Target, the small subunit of a bacterial NAD(P)H nitrite reductase: MTTKILIGSLDQIPKGEARNFMVRDREIAVYHTHAGEVYATQPGCPHKMGPLADGLIGGATILCPLHDRLFDLRTGQNLSGDCTDIQIYPVSLTEDGRIAMELEPAT

Starting antibody Fv: VH: EVQLQQSGAELVRPGALVKLSCKASGFTITDYFMHWVKQRPEQGLEWIGWINSRYDVIIYDPRFRGKASITADTSSNTAYLQLSSLTSEDAAVYYCATLKIKSPIPLEYWGQGTTLTVSA VL: DIQMTQSPSSLFASLGGKVTITCKASQDIDKFLAWFQHKPGKGPRLLIHYSDKLAPGIPSRFSGSGSGRDYSFSISNLEPEDIATYYCLQRDDGKTFGGGTKLEIK

Predicted complex (target, then binder):
């Protein structure tokens, strides 16, 4: 069973933008794509800790603003071949537009 | 077989605009980052930028912003480099080159180059 | 932006010999460095990526090394087809080529 917590509201993040949220002492970058999809990742680029939430959002991609590392927001995979992958966090939208993040499953 | 076929030599006047092409065969350009590189005889190689048409991302070296415009047409499997306000400093050989998405191997395949001459 | 200083700008060597070319970056580029061979009338050919990894199909007489700011490239058992200009490329922050090294073989 996966536990979910509410981390914020989608109106906090305009389309095409991202914001950092604090979730249980962990900073999480949350992205609102132009298509209205929501994704969450670690806040820093693995290359040199570039702030991913300040980067350019593509369809379901994020381009790091410092050194142009490109990542898939669905999988965390590095697409540009120039660093390691990023951690993703599963998120979903509630019926009232709140962002729910999945915590580690109960094992 | 992977091939990049670039358009033929261009002779243009100062102040004009030119559009160079790079047609891919043996692969689909949406699977690659398509790069452009400028070569002047005494200046060596200069990276201009890249485009990836799957993700609609274009990146330029700052020295080429306002000079270069990179586009792609996925239906013709062709990348383009447009150069504006041409001067003698734009006279060079221009290459296209590829990087496969998710690959750590940069600029593995190159076109044959297109010579651009700017006549006074 | 990152500057790349490539040395020497030209050199002569004998068939069967060995040459070494260096590139120095203006800052740490974390091994994001590639080496290319360029012959007139053709596009460049990738030889080495990530400082010391051979590109597919490249013979092992080509080699690279280095980290931080200082990188080296060597060709052993020189052959006539090795006559070319060689370039390093940093890809850590943007992309910057070295000035090139023209190799002549006698």
């Amino acid at each position: 069973m996966t536990t979910k917590i509410l981390i914020g509201s989608l109106d906090q993040i305009p389309k095409g933008e991202a914001r950092n949220f604090m979730v249980r002492d962990r900073e999480i970058a949350v992205y609102h794509t132009h298509a209205g999809e929501v994704y969450a990742t670690q806040p820093g680029c693995p290359h040199k800790m570039g702030p991913l939430a300040d980067g350019l959002i593509g369809g379901a991609t994020i381009l790091c603003p410092l050194h142009d590392r490109l990542f898939d927001l669905r999988t965390g995979q590095n697409l540009s071949g120039d660093c390691t992958d990023i951690q993703i966090y599963p998120v979903s939208l509630t019926e009232d537009g709140r962002i729910a993040m999945e915590l580690e499953p109960a094992t | 077989e992977v091939q990049l076929q670039q358009s033929g030599a261009e002779l243009v006047r100062p102040g004009a605009l030119v559009k160079l092409s790079c047609k891919a065969s043996g692969f689909t350009i949406t699977d690659y980052f398509m790069h452009w590189v400028k070569q002047r005889p005494e200046q060596g190689l200069e990276w201009i930028g890249w485009i990836n048409s799957r993700y609609d991302v274009i990146i330029y070296d700052p020295r080429f912003r306002g000079k270069a415009s990179i586009t792609a047409d996925t239906s013709s499997n062709t990348a383009y480099l447009q150069l504006s306000s041409l001067t003698s400093e734009d006279a060079a050989v221009y290459y296209c080159a590829t990087l496969k998405i998710k690959s750590p191997i940069p600029l593995e395949y190159w076109g044959q180059g297109t010579t651009l001459t700017v006549s006074a | 932006d990152i500057q790349m200083t490539q040395s020497p700008s030209s050199l002569f060597a004998s068939l069967g010999g060995k040459v070494t070319i260096t590139c120095k970056a203006s800052q740490d580029i974390d091994k994001f460095l590639a080496w290319f061979q360029h012959k007139p009338g053709k596009g460049p050919r990738l030889l080495i990526h990530y400082s010391d990894k051979l590109a597919p199909g490249i013979p092992s007489r080509f080699s690279g090394s280095g980290s931080g700011r200082d990188y080296s490239f060597s060709i052993s058992n020189l052959e006539p087809e090795d006559i070319a200009t060689y370039y390093c490329l940093q890809r850590d922050d943007g992309k910057t080529f070295g000035g090139g090294t023209k190799l002549e073989i006698k």

The site combines strand residues, including T61, L63, D68, R69, L70 and D72, with loops carrying H47, H67 and the stretch from Q77 to D82. Antibody residues take the prefix H: or L: for heavy or light chain and are numbered sequentially along each; target residues have no prefix. At the start, the heavy chain lies against L63, L70 and L79, while the light chain meets H47, H67, R69 and D82.

All structures and outcomes here are computed predictions, unverified by experiment. Each design is compared with the baseline, the best design so far.

## Design 1

What does H:Y55Q + H:I59L + H:L99W + L:R91K do?

Result: It ranks lower, and the model cannot place the antibody reliably. In the baseline, H:Y55 rests against T61 and L79, H:I59 meets L63 and D68, H:L99 grazes S80, and L:R91 hydrogen-bonds to the S80 and G81 backbone. No single change can be blamed.

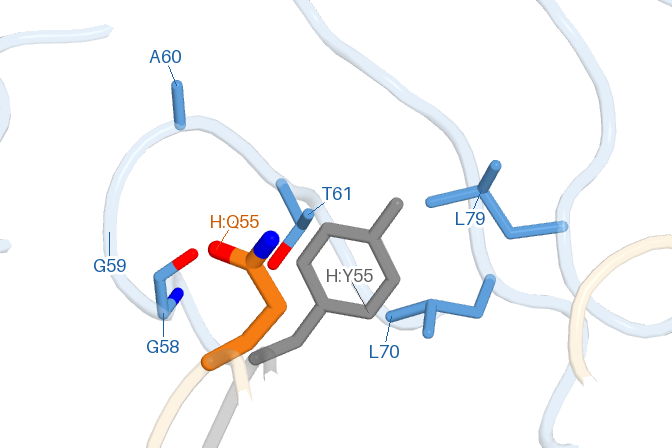
H:Y55Q near G58, T61, L70 and L79, with the old side chain gray, the new one orange and target residues blue. Here and below, any dashes link polar atoms that lie close in one sampled model; some don't hold up in repeat predictions, and the text doesn't count them.

## Design 2

How does H:K102A, in CDR-H3, fare?

Result: A predicted gain makes this the baseline. Alanine gives up lysine's hydrogen bond to Q77 and its packing against L79, but still touches Q77 and keeps the backbone hydrogen bond with L79. That backbone pairing may matter more than a long, flexible side chain.

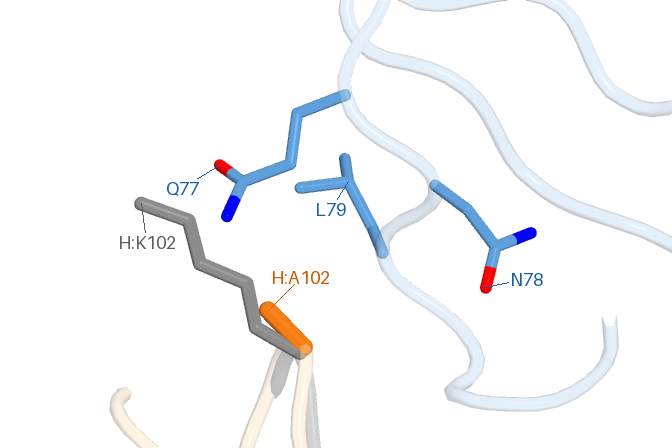
H:K102A beside Q77, N78 and L79.

## Design 3

What follows from H:L99K + H:P104K, both in CDR-H3?

Result: Predicted affinity falls. H:K99 forms a hydrogen bond to the S80 backbone, but L:R91 loses its own, and H:Y55 leaves L70. Position H:104 only brushes G81 with either residue.

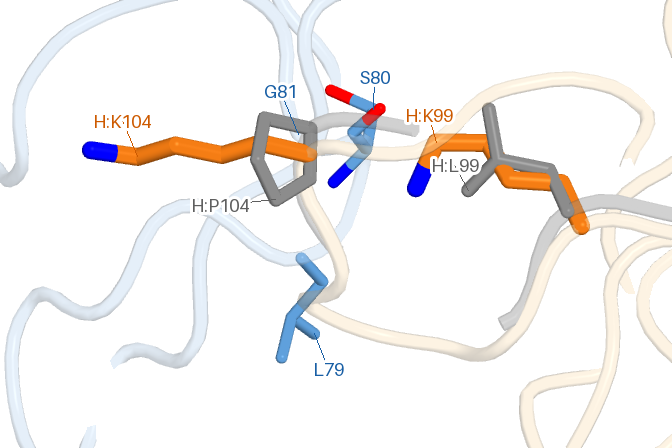
H:L99K + H:P104K near L79, S80 and G81.

## Design 4

Where does H:N52L + L:D93L rank?

Result: Far higher, so both changes enter the baseline. H:L52 lightly touches L70 and L79, where asparagine had no steady contact. L:L93 keeps the H67 contact and adds D68, plausibly helped by removing a negative charge near that aspartate.

Elsewhere, H:Y55 trades L70 for packing and a hydrogen bond with D72, and L:D30 reaches H47. H:I59 loses D68, and L:R91 its bond to G81.

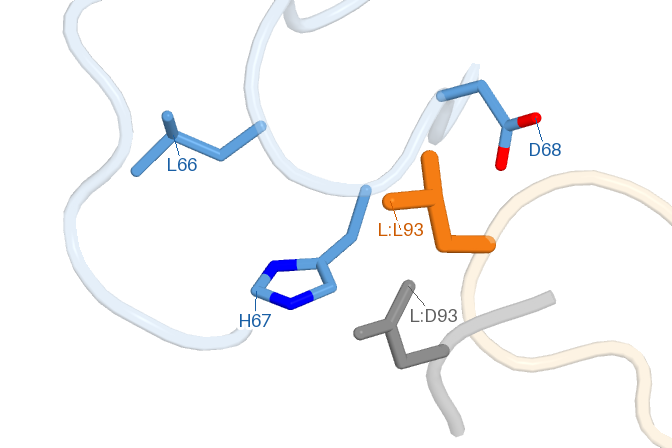
L:D93L beside L66, H67 and D68.

## Design 5

What is the effect of L:F32G + L:L93N?

Result: The predicted loss is large. Glycine has no side chain to replace the ring against D82, and asparagine keeps H67 but not D68. The backbone bond from L:G94 to D68 also goes, and a salt bridge gained between L:D92 and K48 does not compensate.

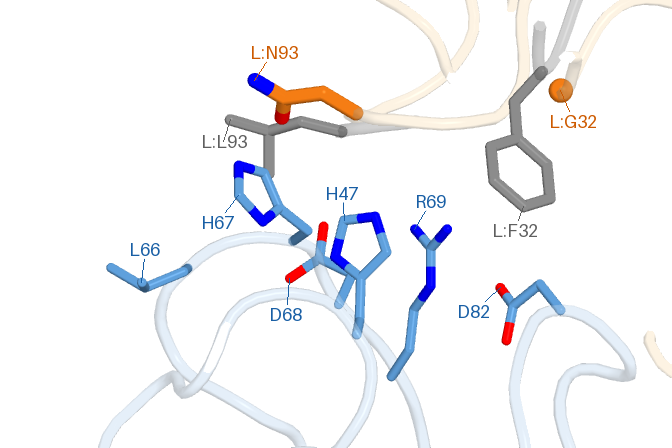
L:F32G + L:L93N among H47, H67, D68, R69 and D82.

## Design 6

What about L:F32Y, in CDR-L1?

Result: The ranking is essentially unchanged, and the baseline stays. Tyrosine keeps the ring against D82 and adds a hydrogen bond to its backbone. The new bond may only repay the cost of taking the hydroxyl out of water.

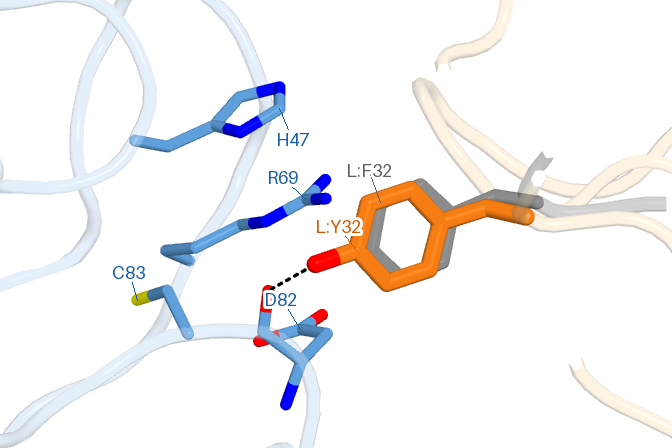
L:F32Y near H47, R69 and D82.

## Design 7

How does H:I59F + H:I101Y compare?

Result: It ranks far worse, with no dependable binding arrangement. The isoleucines lie against L63 and L79, respectively. Aromatic rings keep the hydrophobic character but add bulk, and either could be responsible.

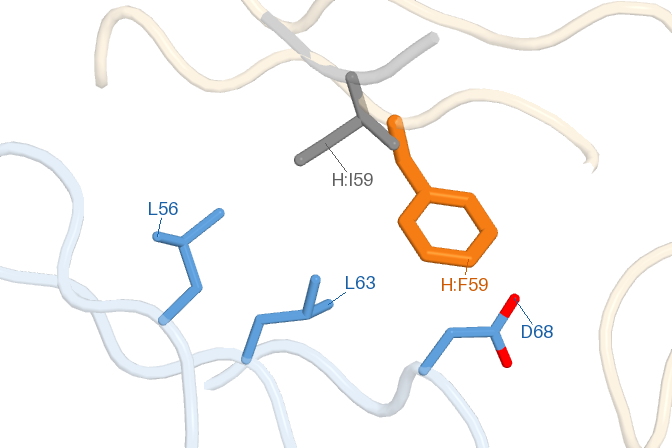
H:I59F near L56, L63 and D68.

## Design 8

What does H:P104K do alone?

Result: Predicted affinity falls sharply. Both residues merely skim G81, yet H:Y55 loses its packing with D72 and L:G94 its bond to D68. The local contact explains little; proline may hold CDR-H3 in a useful shape.

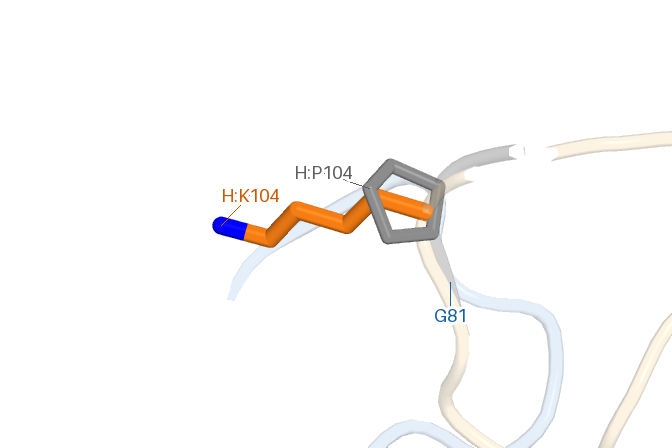
H:P104K beside G81.

## Design 9

What happens with L:D30F, in CDR-L1?

Result: It ranks much lower, and the model finds no convincing complex. The aspartate sits against H47, next to K48. A large nonpolar ring probably suits this polar, basic patch poorly.

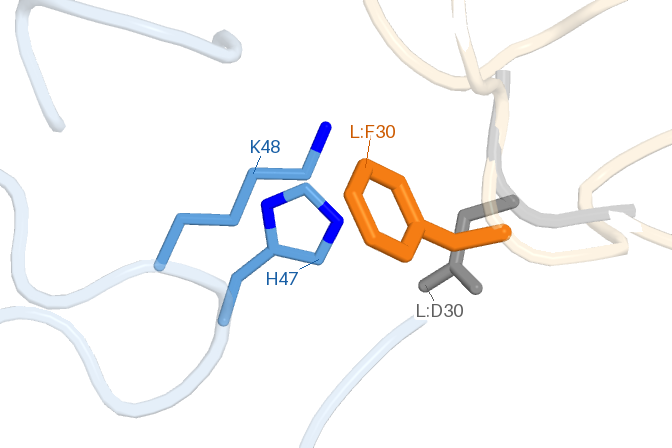
L:D30F near H47 and K48.

## Design 10

How does H:Y55N + L:F32K + L:D92L + L:G94N fare?

Result: A large predicted loss, with the antibody's placement uncertain. All four original residues touch the target: H:Y55 at T61, D72 and L79, L:F32 at D82, L:D92 at H47 and R69, and L:G94 at D68. Their contributions cannot be separated here.

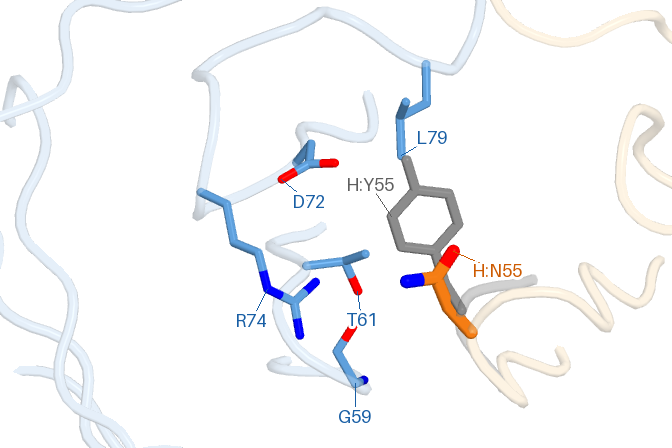
H:Y55N near T61, D72 and L79, with the variant laid onto the earlier design's pose.

## Design 11

What comes of H:A102L?

Result: It ranks worse. Leucine keeps the backbone bond with L79 and lies against Q77 and L79, but neighboring H:I101 loses its L79 contact. Since alanine outranks both lysine and leucine, a small residue seems to fit best.

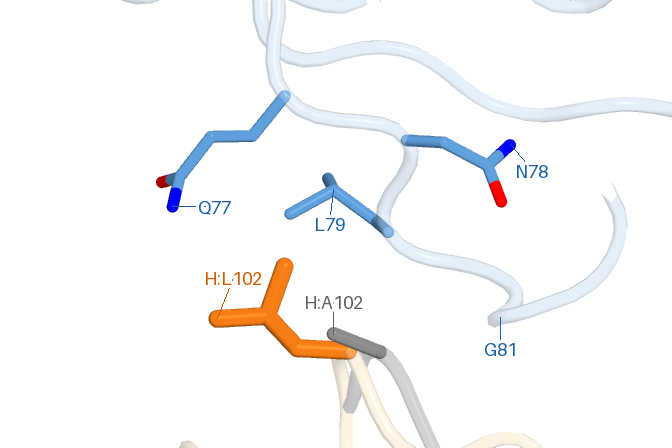
H:A102L near Q77, N78, L79 and G81.

## Design 12

What does the reversion L:L93D do?

Result: Predicted affinity falls. Aspartate keeps H67 but loses D68, and L:G94 no longer bonds to D68, consistent with repulsion between the acids. The packing of H:Y55 with D72 and L:D30 with H47 also goes, though L:D92 gains a salt bridge with K48. This supports a real contribution from L:D93L in design 4.

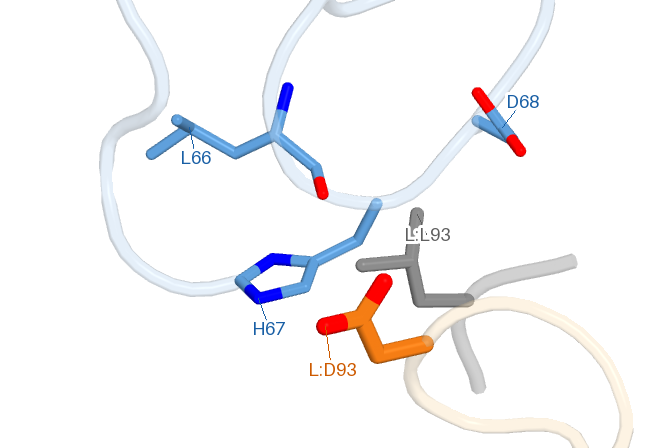
L:L93D beside L66, H67 and D68.

## Design 13

Where does L:D92L rank alone?

Result: Far lower, with no reliable complex. The aspartate hydrogen-bonds to H47 and holds R69 through a salt bridge and a backbone hydrogen bond. Leucine cannot replace the carboxylate's interactions, and this change alone could account for design 10.

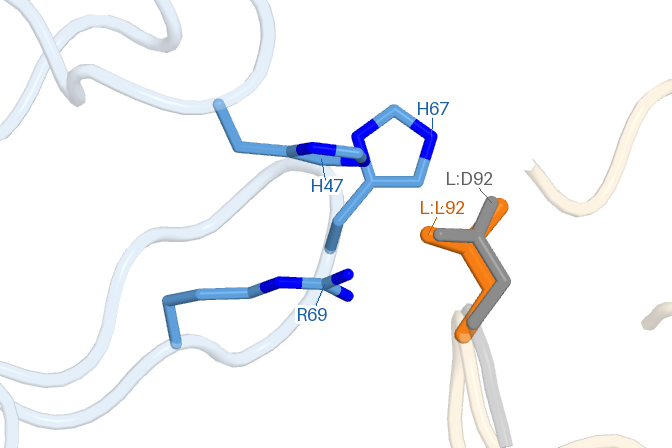
L:D92L near H47, H67 and R69, with the variant laid onto the earlier design's pose.

## Design 14

What is the effect of H:D56P + H:I59Y + H:L99K + L:L93R?

Result: Predicted affinity rises, and all four changes join the baseline. H:P56 makes a backbone hydrogen bond with G59, where aspartate had no steady contact. H:Y59 keeps L63 and adds D68, while H:K99 bonds to the S80 backbone. L:R93 keeps H67 and exchanges D68 packing for a hydrogen bond to the L66 backbone.

H:W50 and H:V57 also settle against L70, the latter reaching G58 too. The credit belongs to the group, though it shows that H:K99 and a ring at H:59 can be accommodated.

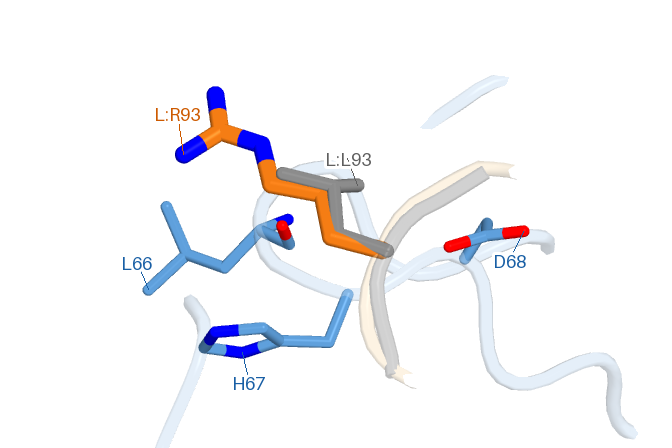
L:L93R beside L66, H67 and D68.

## Design 15

How does H:I101F, in CDR-H3, compare?

Result: It ranks far worse, and the model cannot settle on a placement. Isoleucine lies against L79, where a rigid ring may not fit. The same could apply to H:I101Y in design 7.

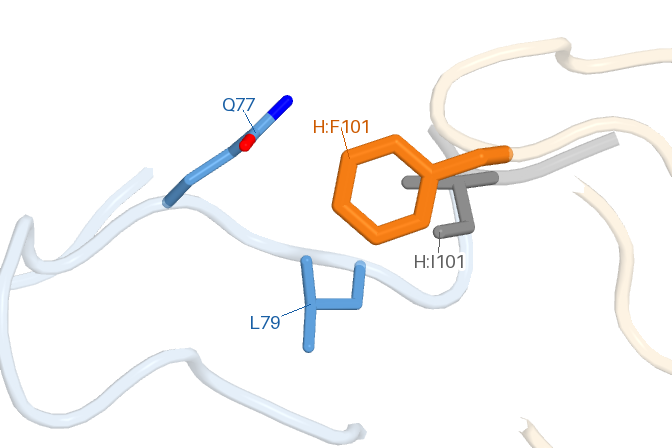
H:I101F near Q77 and L79, with the variant laid onto the earlier design's pose.

## Design 16

What follows from H:F33L + H:Y55N + H:Y59F + L:F32Y?

Result: The predicted loss is large. H:L33 keeps S80 but loses L70 and L79. H:N55 bonds to the G58 backbone, abandoning G59, T61, D72 and L79, and H:F59 keeps D68 but loses L63. H:W50 moves from L70 to D68, and H:P56 loses its bond with G59.

L:Y32 again bonds to the D82 backbone. It made little difference in design 6, so the heavy chain's reduced hydrophobic contact is the likelier cause.

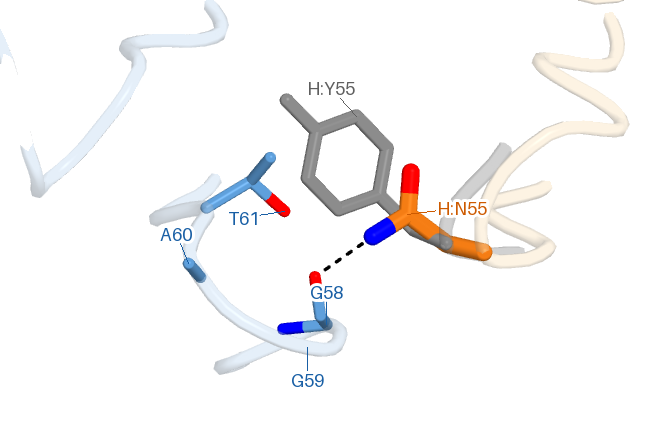
H:Y55N near G58, G59, A60 and T61, with the old binder laid onto the new pose.

## Design 17

What does L:F32W + L:R91S do?

Result: It ranks about level, and the baseline stays. Tryptophan preserves the D82 contact. Serine drops arginine's bond to the S80 backbone and only grazes R69, while L:D92 loses its bond to H47 and H:K99 gains packing with S80. Both changes may be tolerated, or their effects may cancel.

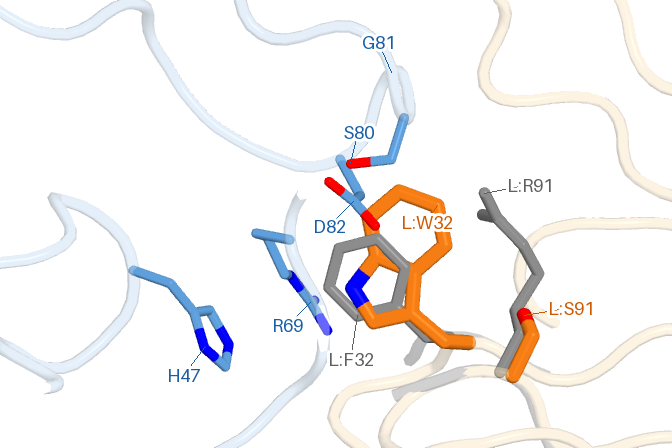
L:F32W + L:R91S among H47, R69, S80, G81 and D82.

## What this target wants

The best overall is design 14, which ranks far above the start and has a confidently modelled interface. It carries H:N52L + H:D56P + H:I59Y + H:L99K + H:K102A + L:D93R.

Its sequence: VH: EVQLQQSGAELVRPGALVKLSCKASGFTITDYFMHWVKQRPEQGLEWIGWILSRYPVIYYDPRFRGKASITADTSSNTAYLQLSSLTSEDAAVYYCATKKIASPIPLEYWGQGTTLTVSA VL: DIQMTQSPSSLFASLGGKVTITCKASQDIDKFLAWFQHKPGKGPRLLIHYSDKLAPGIPSRFSGSGSGRDYSFSISNLEPEDIATYYCLQRDRGKTFGGGTKLEIK

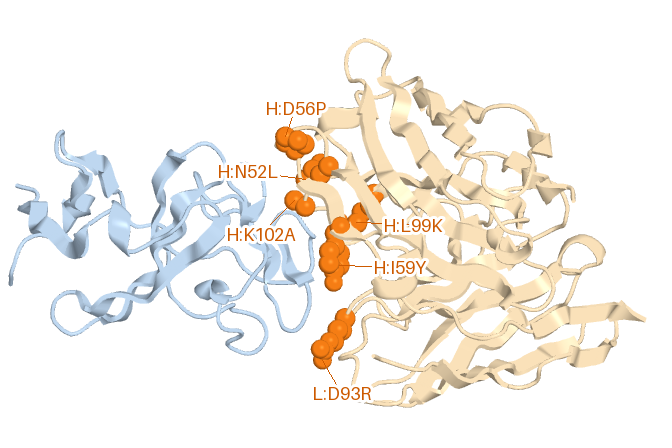
The whole final complex, with the target pale blue, the antibody pale orange and side chains that differ from the start as orange spheres.

The predictions favor hydrophobic cover over L63, L70 and L79, supplied by H:F33, H:W50, H:Y55, H:V57, H:Y59 and H:I101, with H:Y55 also hydrogen-bonding to D72. In CDR-H3, they favor isoleucine at H:101, a small residue at H:102 for backbone pairing with L79, and proline at H:104. Backbone bonds from H:P56 and H:K99 accompany the best design, though their separate value is unknown.

On the light chain, they favor aspartate at L:92 facing H47 and R69, aspartate over phenylalanine at L:30, and an aromatic ring at L:32 against D82. At L:93, leucine and arginine both appear in improved designs.

The changes predicted to be worth avoiding are a ring at H:101, a long side chain at H:102, lysine at H:104, an acid at L:93 beside D68, and nonpolar replacements for the aspartates near H47.